Client: The target is a bacterial DUF370 domain-containing protein.

Target sequence: MMYIDLEVKTALIVHGFDENNQEIVERVQETDYVRKLISIDRIQSISKQYLLVTSSHGRMMYWEYNCSIDELKQLLHRNSLMIN

Starting minibinder: SMTEKEKILKAYLEKEMKKLDKIIAKLDRKEAILKKAGDKKNYYKTSRKANKYINQYDDKLAIVDLLQ

Modelled complex:
């Protein structure tokens, strides 16, 4: 299992989906980044603003990350080359 | 292979994760009831609480995975 070490904070919580299959999201007001070990397998998408992650229990959240998207891509590339 | 101290830590974390699983399962059931009842305020509150415990579970799981 490949993990990356990244400073993140929760930006949006996905509570579920409405009757039109649109995400029900809530913006949260976290102020400080927290360093987490994040499984690469749980990363669903990456944008300049957010990392979309799934939890071990199938919930989704959008996290802000404390580096550039280019730095994140490099970190993921190095770890993907080490996956067997 | 793990050291004896690492085996003790892994066992402790797995025990804590089992406790968290039970709490999360109860919150999942409460969410389903609240969603069916149309109680959006308490549904969101319960979902936030569940996410807090799931984050604790995932932090412990990461350590357990790295101890192997």
């Amino acid at each position: 299992m490949m993990y990356i070490d990244l400073e993140v904070k929760t930006a949006l919580i996905v509570h579920g989906f409405d009757e039109n299959n649109q995400e029900i999201v809530e913006r949260v007001q976290e102020t400080d980044y927290v360093r987490k070990l994040i499984s690469i397998d749980r990363i669903q998408s990456i944008s300049k603003q957010y990392l979309l992650v799934t939890s071990s229990h199938g919930r989704m959240m959008y996290w802000e990350y404390n580096c550039s998207i280019d730095e994140l891509k490099q970190l993921l590339h190095r770890n993907s080359l080490m996956i067997n | 292979s793990m050291t004896e101290k690492e085996k003790i830590l892994k066992a402790y974390l797995e025990k804590e994760m089992k406790k968290l699983d039970k709490i999360i399962a109860k919150l999942d059931r409460k969410e389903a009831i609240l969603k069916k009842a149309g109680d959006k305020k308490n549904y969101y509150k319960t979902s936030r609480k569940a996410n807090k415990y799931i984050n604790q579970y995932d932090d412990k799981l990461a350590i357990v995975d790295l101890l192997q």

Consultant: All structures and binding outcomes here are computed predictions, and none has been measured.

Client: The first design makes the binder change D28Q. D28, in the first helix, forms a salt bridge with target R59. What happens?

Consultant: Predicted binding stays about the same, so the starting sequence remains the best design so far. Q28 hydrogen-bonds to the backbone of target H57, which may make up for the lost charge pair.

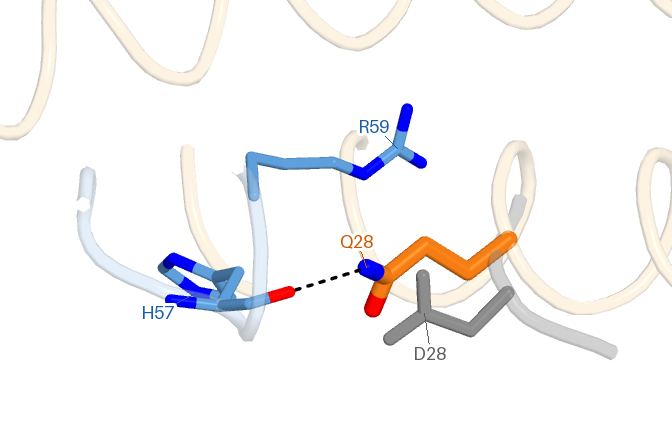
D28Q beside target H57 and R59, with the old side chain gray, the new one orange and target residues blue. In every panel, a dashed line is a polar contact in that particular model; the text goes by what most predictions agree on, which may be fewer bonds.

Client: What about I54Q+D58H, in the second helix? I54 rests against target H57 and R59, and D58 hydrogen-bonds to target S56 and its backbone.

Consultant: The pair is predicted to weaken binding. Both new residues touch target S55 and bond to the S56 backbone, and H58 reaches R42. However, one hydrogen bond of D58 is gone, and binder Y57 loses contact with target S56 and H57, suggesting a poorer fit along this loop region.

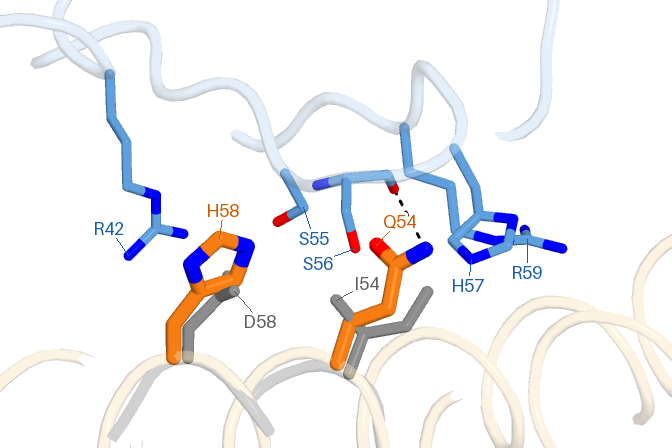
I54Q+D58H with target R42, S55, S56, H57 and R59.

Client: And S47Q+I54Q? Binder S47 touches target H15 and hydrogen-bonds to both it and R59.

Consultant: That leaves predicted binding essentially unchanged. Q47 bonds to target H15 and its backbone, and Q54 to target S56 and H57, while binder Y43 lets go of H15. Gains and losses may cancel. Since Q54 is tolerated here, suspicion for the previous design leans toward D58H.

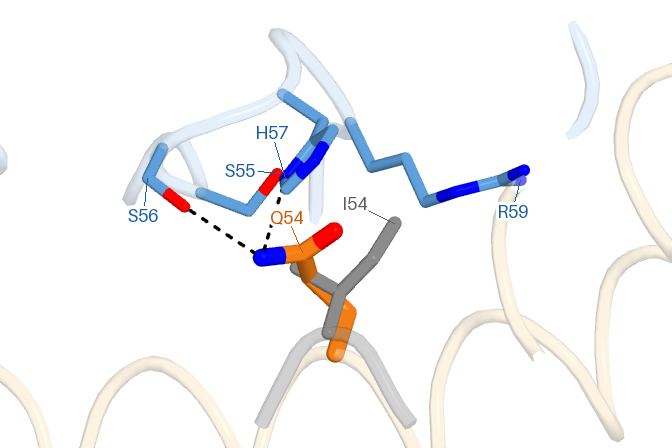
I54Q with target S55, S56, H57 and R59.

Client: Next is E31S+A62G. E31 makes a salt bridge with target R59, and A62 sits against target Y3 and L37.

Consultant: The predictions show no real difference. S31 has no lasting contact and G62 only grazes target Y3. Either the lost contacts matter little, or new ones compensate, such as binder N51 meeting target I13.

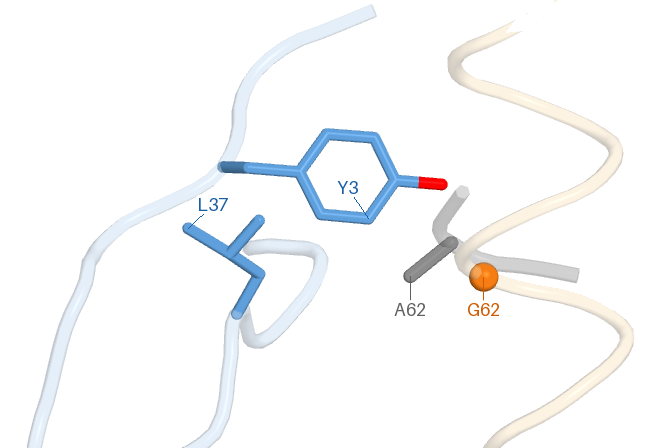
A62G with target Y3 and L37.

Client: How does I54K+L66F fare? I54 lies against target H57 and R59, and L66, near the binder's end, against target Y3.

Consultant: It is predicted to weaken binding greatly, and no reliable bound arrangement emerges. A lysine beside target R59 could be repelled, or the phenylalanine could be too bulky, but there are no dependable contacts to decide from.

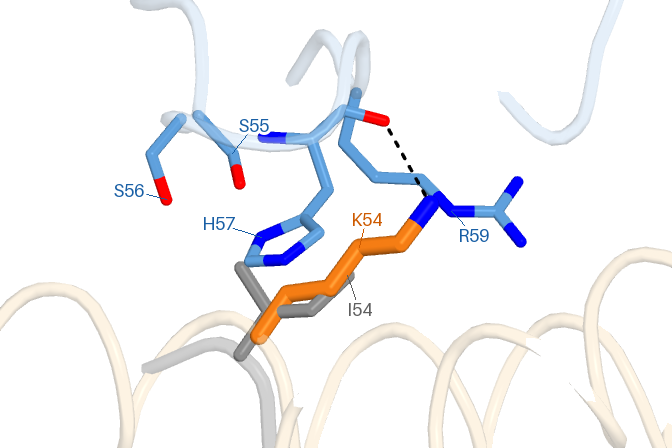
I54K with target S55, S56, H57 and R59.

Client: Consider Y44D+D65N. Y44 leans on target H15 and I24, while D65 touches and hydrogen-bonds to target Y3.

Consultant: These changes are predicted to weaken binding. N65 keeps the bond to target Y3 and also reaches M1, but D44 only brushes target H15 and E26. Swapping a broad ring for a short acid near a glutamate seems the likelier cause, though it is not isolated.

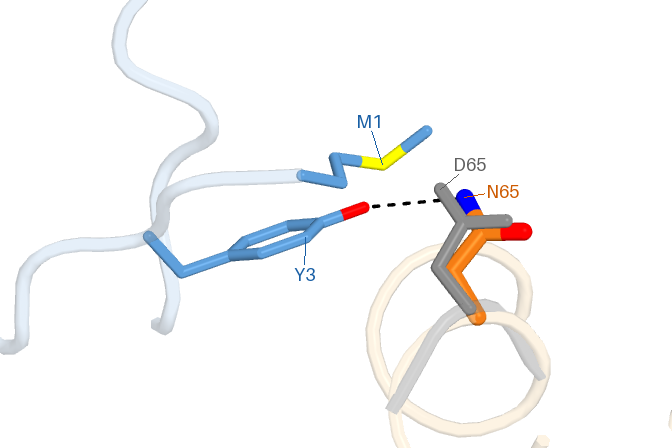
D65N with target M1 and Y3.

Client: What of A50P+A62Q? A50 just grazes target R59, and A62 nestles against target Y3 and L37.

Consultant: The prediction is much weaker binding, with no trustworthy placement of the binder. Proline lacks the backbone hydrogen a helix needs and may distort the second helix. Glutamine might also crowd a spot where alanine and glycine fit.

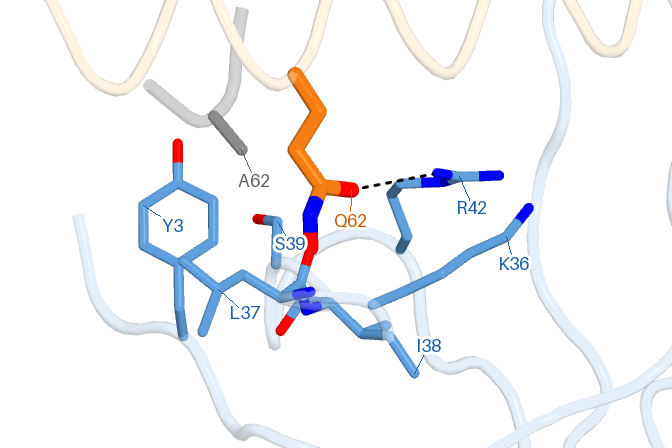
A62Q with target Y3, K36, L37, I38, S39 and R42.

Client: Then Y57E alone? The binder's tyrosine rests on target S56 and H57.

Consultant: Predicted binding holds steady. E57 hydrogen-bonds to target H57, and binder D58 gains a salt bridge with target R42. Polar contacts apparently can stand in for the ring.

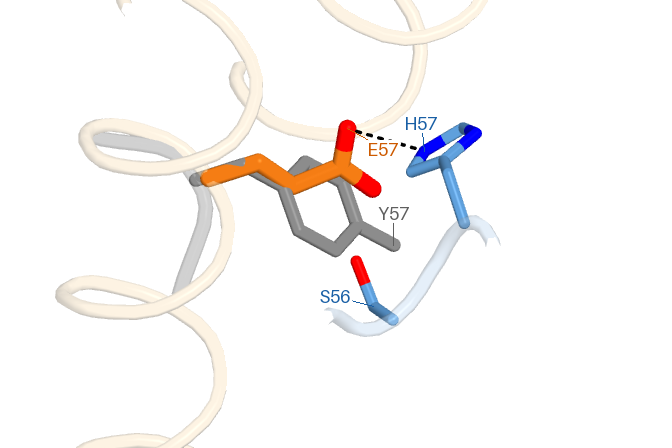
Y57E with target S56 and H57.

Client: Now N55P+D59W. N55 makes faint contact with target M61 and W63, and D59 forms a salt bridge with target K36.

Consultant: Together they are predicted to weaken binding. P55 hardly reaches target M61, and W59 finds no steady partner. The lost charge pair, a proline within the helix, or both could be responsible.

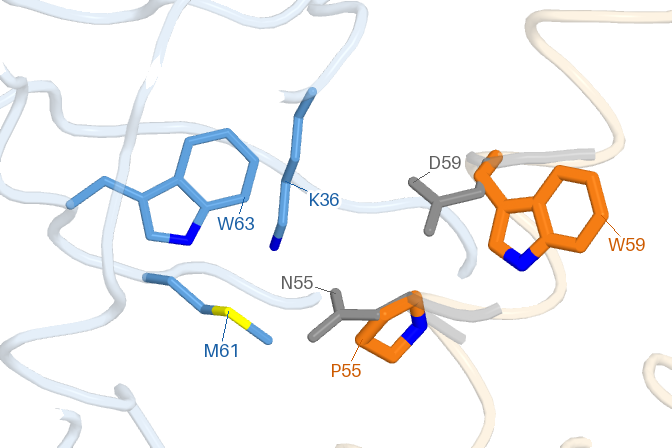
N55P+D59W with target K36, M61 and W63.

Client: And Y57R+D65V? Binder Y57 lies against target S56 and H57, and D65 hydrogen-bonds to target Y3.

Consultant: Binding is predicted to weaken. R57 only skims its two neighbors, and V65 touches target Y3 but cannot hydrogen-bond to it. Unlike the earlier glutamate, arginine offers no bond in place of the ring, so either position may contribute.

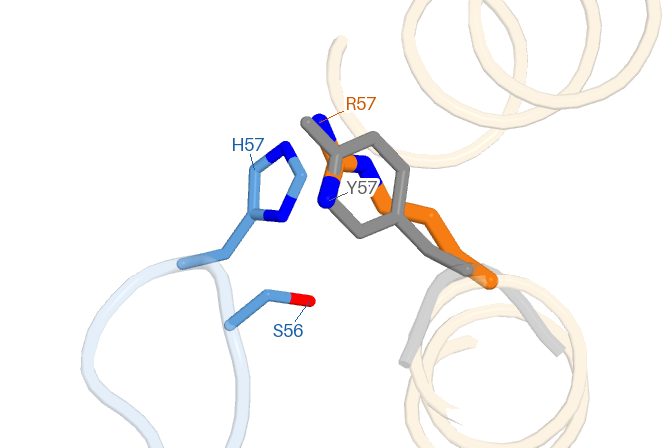
Y57R with target S56 and H57.

Client: What does E31G do, given the salt bridge from E31 to target R59?

Consultant: It has little predicted effect, although G31 makes no stable contact. Along with the serine variant, this suggests the bridge is dispensable, perhaps because binder D28 also pairs with target R59.

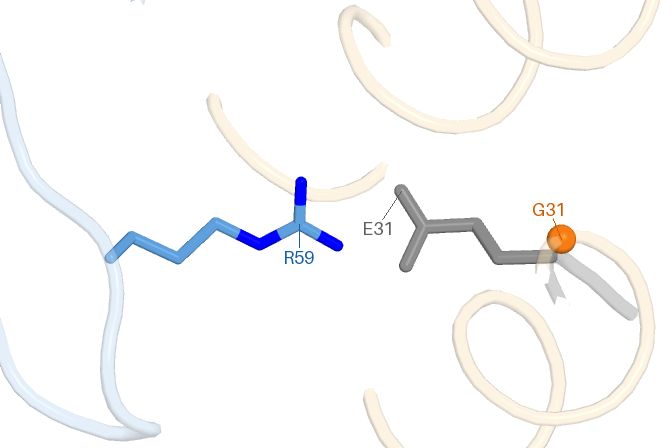
E31G with target R59.

Client: Next comes S47W+L61I. S47 hydrogen-bonds to target H15 and R59, and L61 lightly brushes target Y3, R42 and S56.

Consultant: Predicted binding is about level. W47 spreads over target I13, H15 and R59, and its backbone bonds to R59, while I61 stays marginal. Binder Y43 loses target H15 and binder Y44 loses target I24, so the large ring may just displace other contacts.

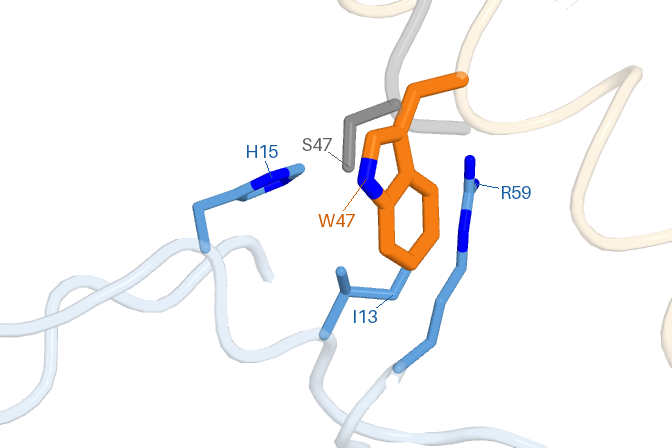
S47W with target I13, H15 and R59.

Client: How about I54H+L66K? The old residues sit against target H57 and R59, and target Y3, respectively.

Consultant: This design is predicted to weaken binding. Yet H54 hydrogen-bonds to target H57 and R59, and K66 touches target Y3 and L37, so the contacts don't explain the result. Partly burying polar groups in place of hydrocarbon may carry a cost.

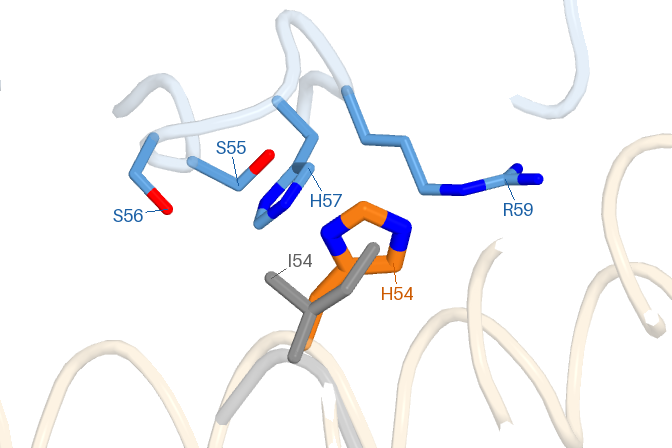
I54H with target S55, S56, H57 and R59.

Client: And I24M+A50V? Binder I24 touches target H57, and A50 hardly reaches target R59.

Consultant: No appreciable shift is predicted. M24 keeps the contact with target H57, and V50 settles against target R59. Both sites seem to accept these hydrophobic alternatives without benefit.

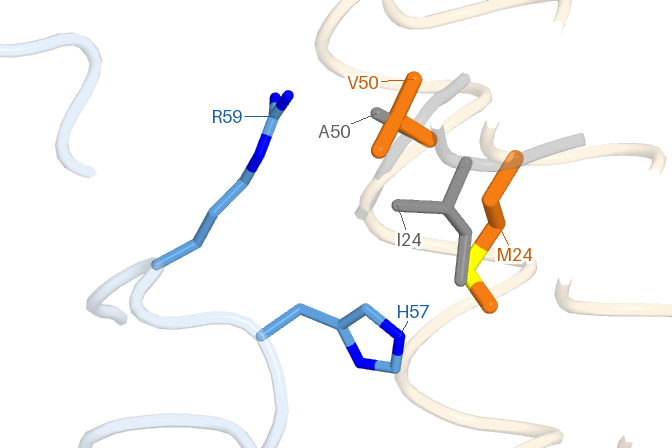
I24M+A50V with target H57 and R59.

Client: What about N55Q? N55 only just reaches target M61 and W63.

Consultant: It is predicted to strengthen binding, and this becomes the best design so far. Q55 hydrogen-bonds to target T10 and lies against M61, while binder N51 gains contact with target I13 and M61. One extra methylene probably lets the amide reach these strands.

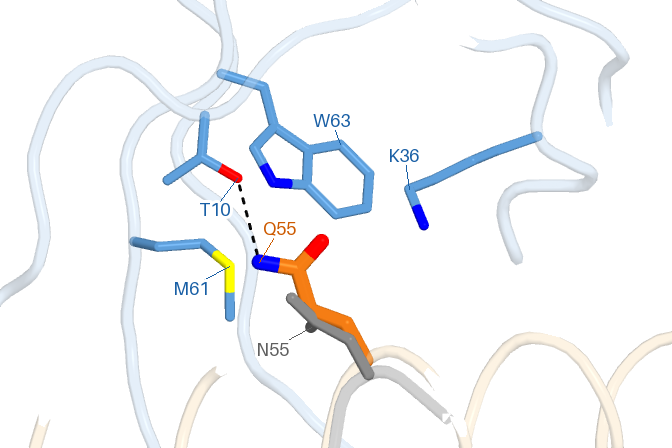
N55Q with target T10, K36, M61 and W63.

Client: With Q55 in place, what does S47L+D58V do? S47 hydrogen-bonds to target H15 and R59, and D58 to target S56.

Consultant: The pair is predicted to weaken binding, so it is dropped. L47 still touches target H15 and bonds to R59 through its backbone, but V58 merely grazes target S55 and S56. Binder D21 and D28 also lose their bonds to target H57 and R59. Both designs replacing D58 fare worse, hinting that its hydrogen bonds matter, though neither isolates it.

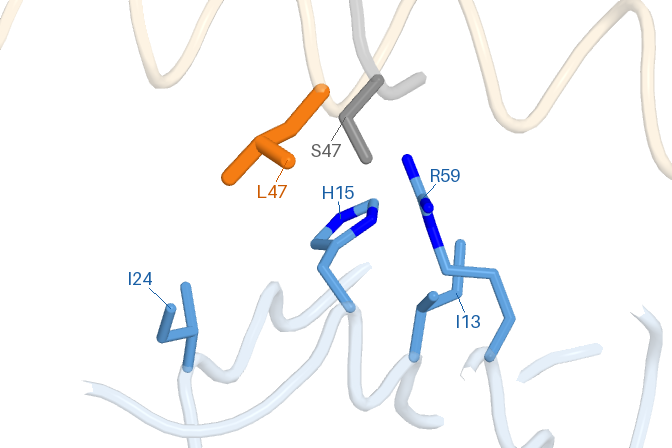
S47L with target I13, H15, I24 and R59.

Client: Next is I24T+N51F. Binder I24 touches target H57, and N51 now touches target I13 and M61.

Consultant: These are predicted to strengthen binding, and both join Q55 in the best design so far. T24 still meets target H57, while F51 covers target I13, V14, R59, M60 and M61. An aromatic ring suits this largely hydrophobic strand surface and is the likelier source of the gain, though the two changes come together.

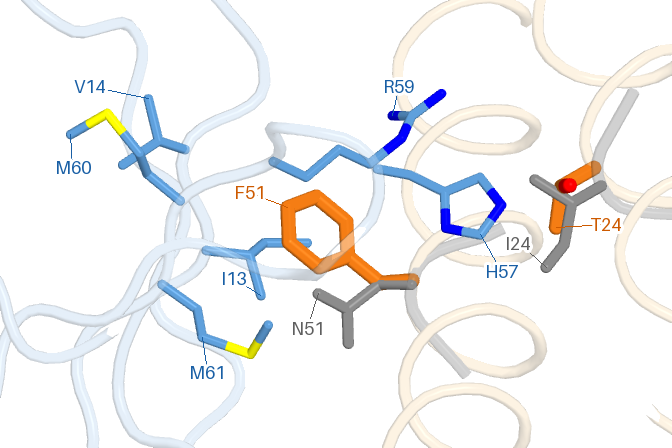
I24T+N51F with target I13, V14, H57, R59, M60 and M61.

Client: What about D21E, where D21 hydrogen-bonds to target H57?

Consultant: Predicted binding scarcely moves, so D21 stays. E21 makes the same bond, although binder Y57 loses touch with target S56. Either acid seems able to serve.

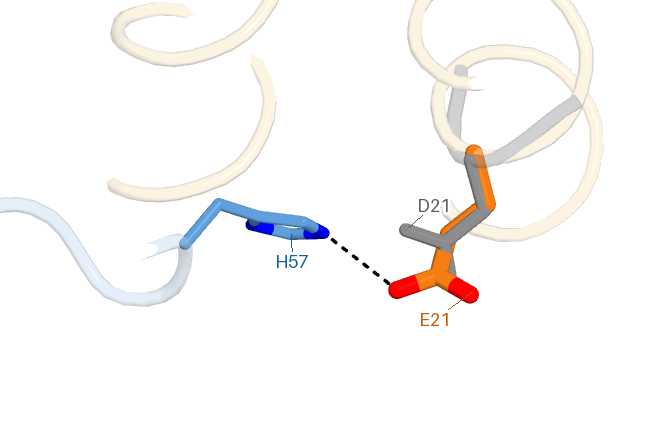
D21E with target H57.

Client: And T24I+D28Q? T24 touches target H57, and D28 forms its salt bridge with target R59.

Consultant: The combination is predicted to strengthen binding, and it is kept. The restored I24 rests on target H57, and Q28 hydrogen-bonds to both the H57 backbone and R59. Binder S47 regains its bond to target R59, and binder D58 gains contact with target R42 and S56. D28Q alone made no difference in the starting design, so the gain may reflect isoleucine's return, the new surroundings, or both.

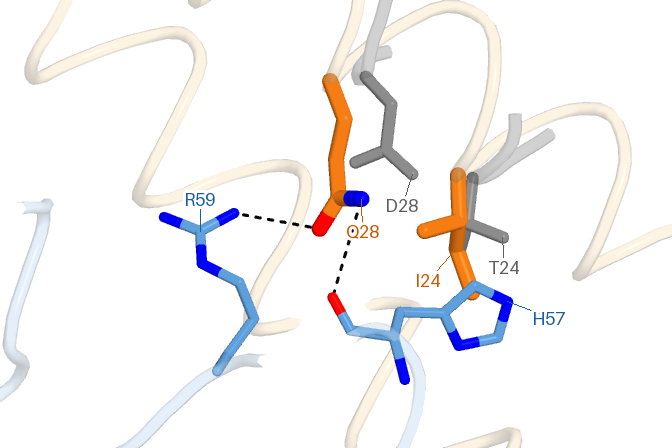
T24I+D28Q with target H57 and R59.

Client: Which design is best overall?

Consultant: This last one, which differs from the start by D28Q+N51F+N55Q. It is predicted to bind far more strongly, with a confidently modelled interface.

Final sequence: SMTEKEKILKAYLEKEMKKLDKIIAKLQRKEAILKKAGDKKNYYKTSRKAFKYIQQYDDKLAIVDLLQ

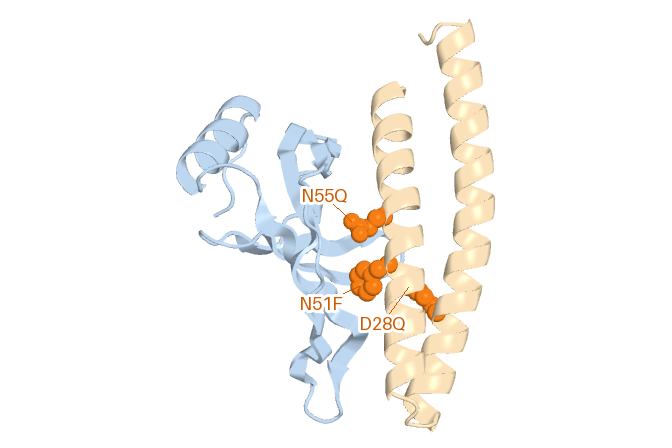
The final complex, with the target pale blue, the binder pale orange and side chains that differ from the start as orange spheres.

Client: So what does this target want from a binder?

Consultant: The predictions favor an intact second helix lying across the target's strands, with an aromatic residue at binder position 51 covering target I13 and M61, and glutamine at 55 reaching target T10. Around target H57 and R59, they favor hydrophobic residues at 24 and 54, with glutamine tolerated at 54, and hydrogen-bonding partners at 21 and 28.

They also favor keeping binder Y43 and Y44 against target H15, D58 at target S56 and R42, and D59 paired with target K36. Beside target Y3, the preferred set is a small residue at 62, a hydrogen-bonding one at 65 and leucine at 66. Binder positions 31 and 47 look more forgiving.

The predictions argue against prolines in the second helix, positive charges at 54, 57 or 66, and replacing Y44, D58 or D59. Those warnings all come from paired changes, so the blame on any one residue is uncertain.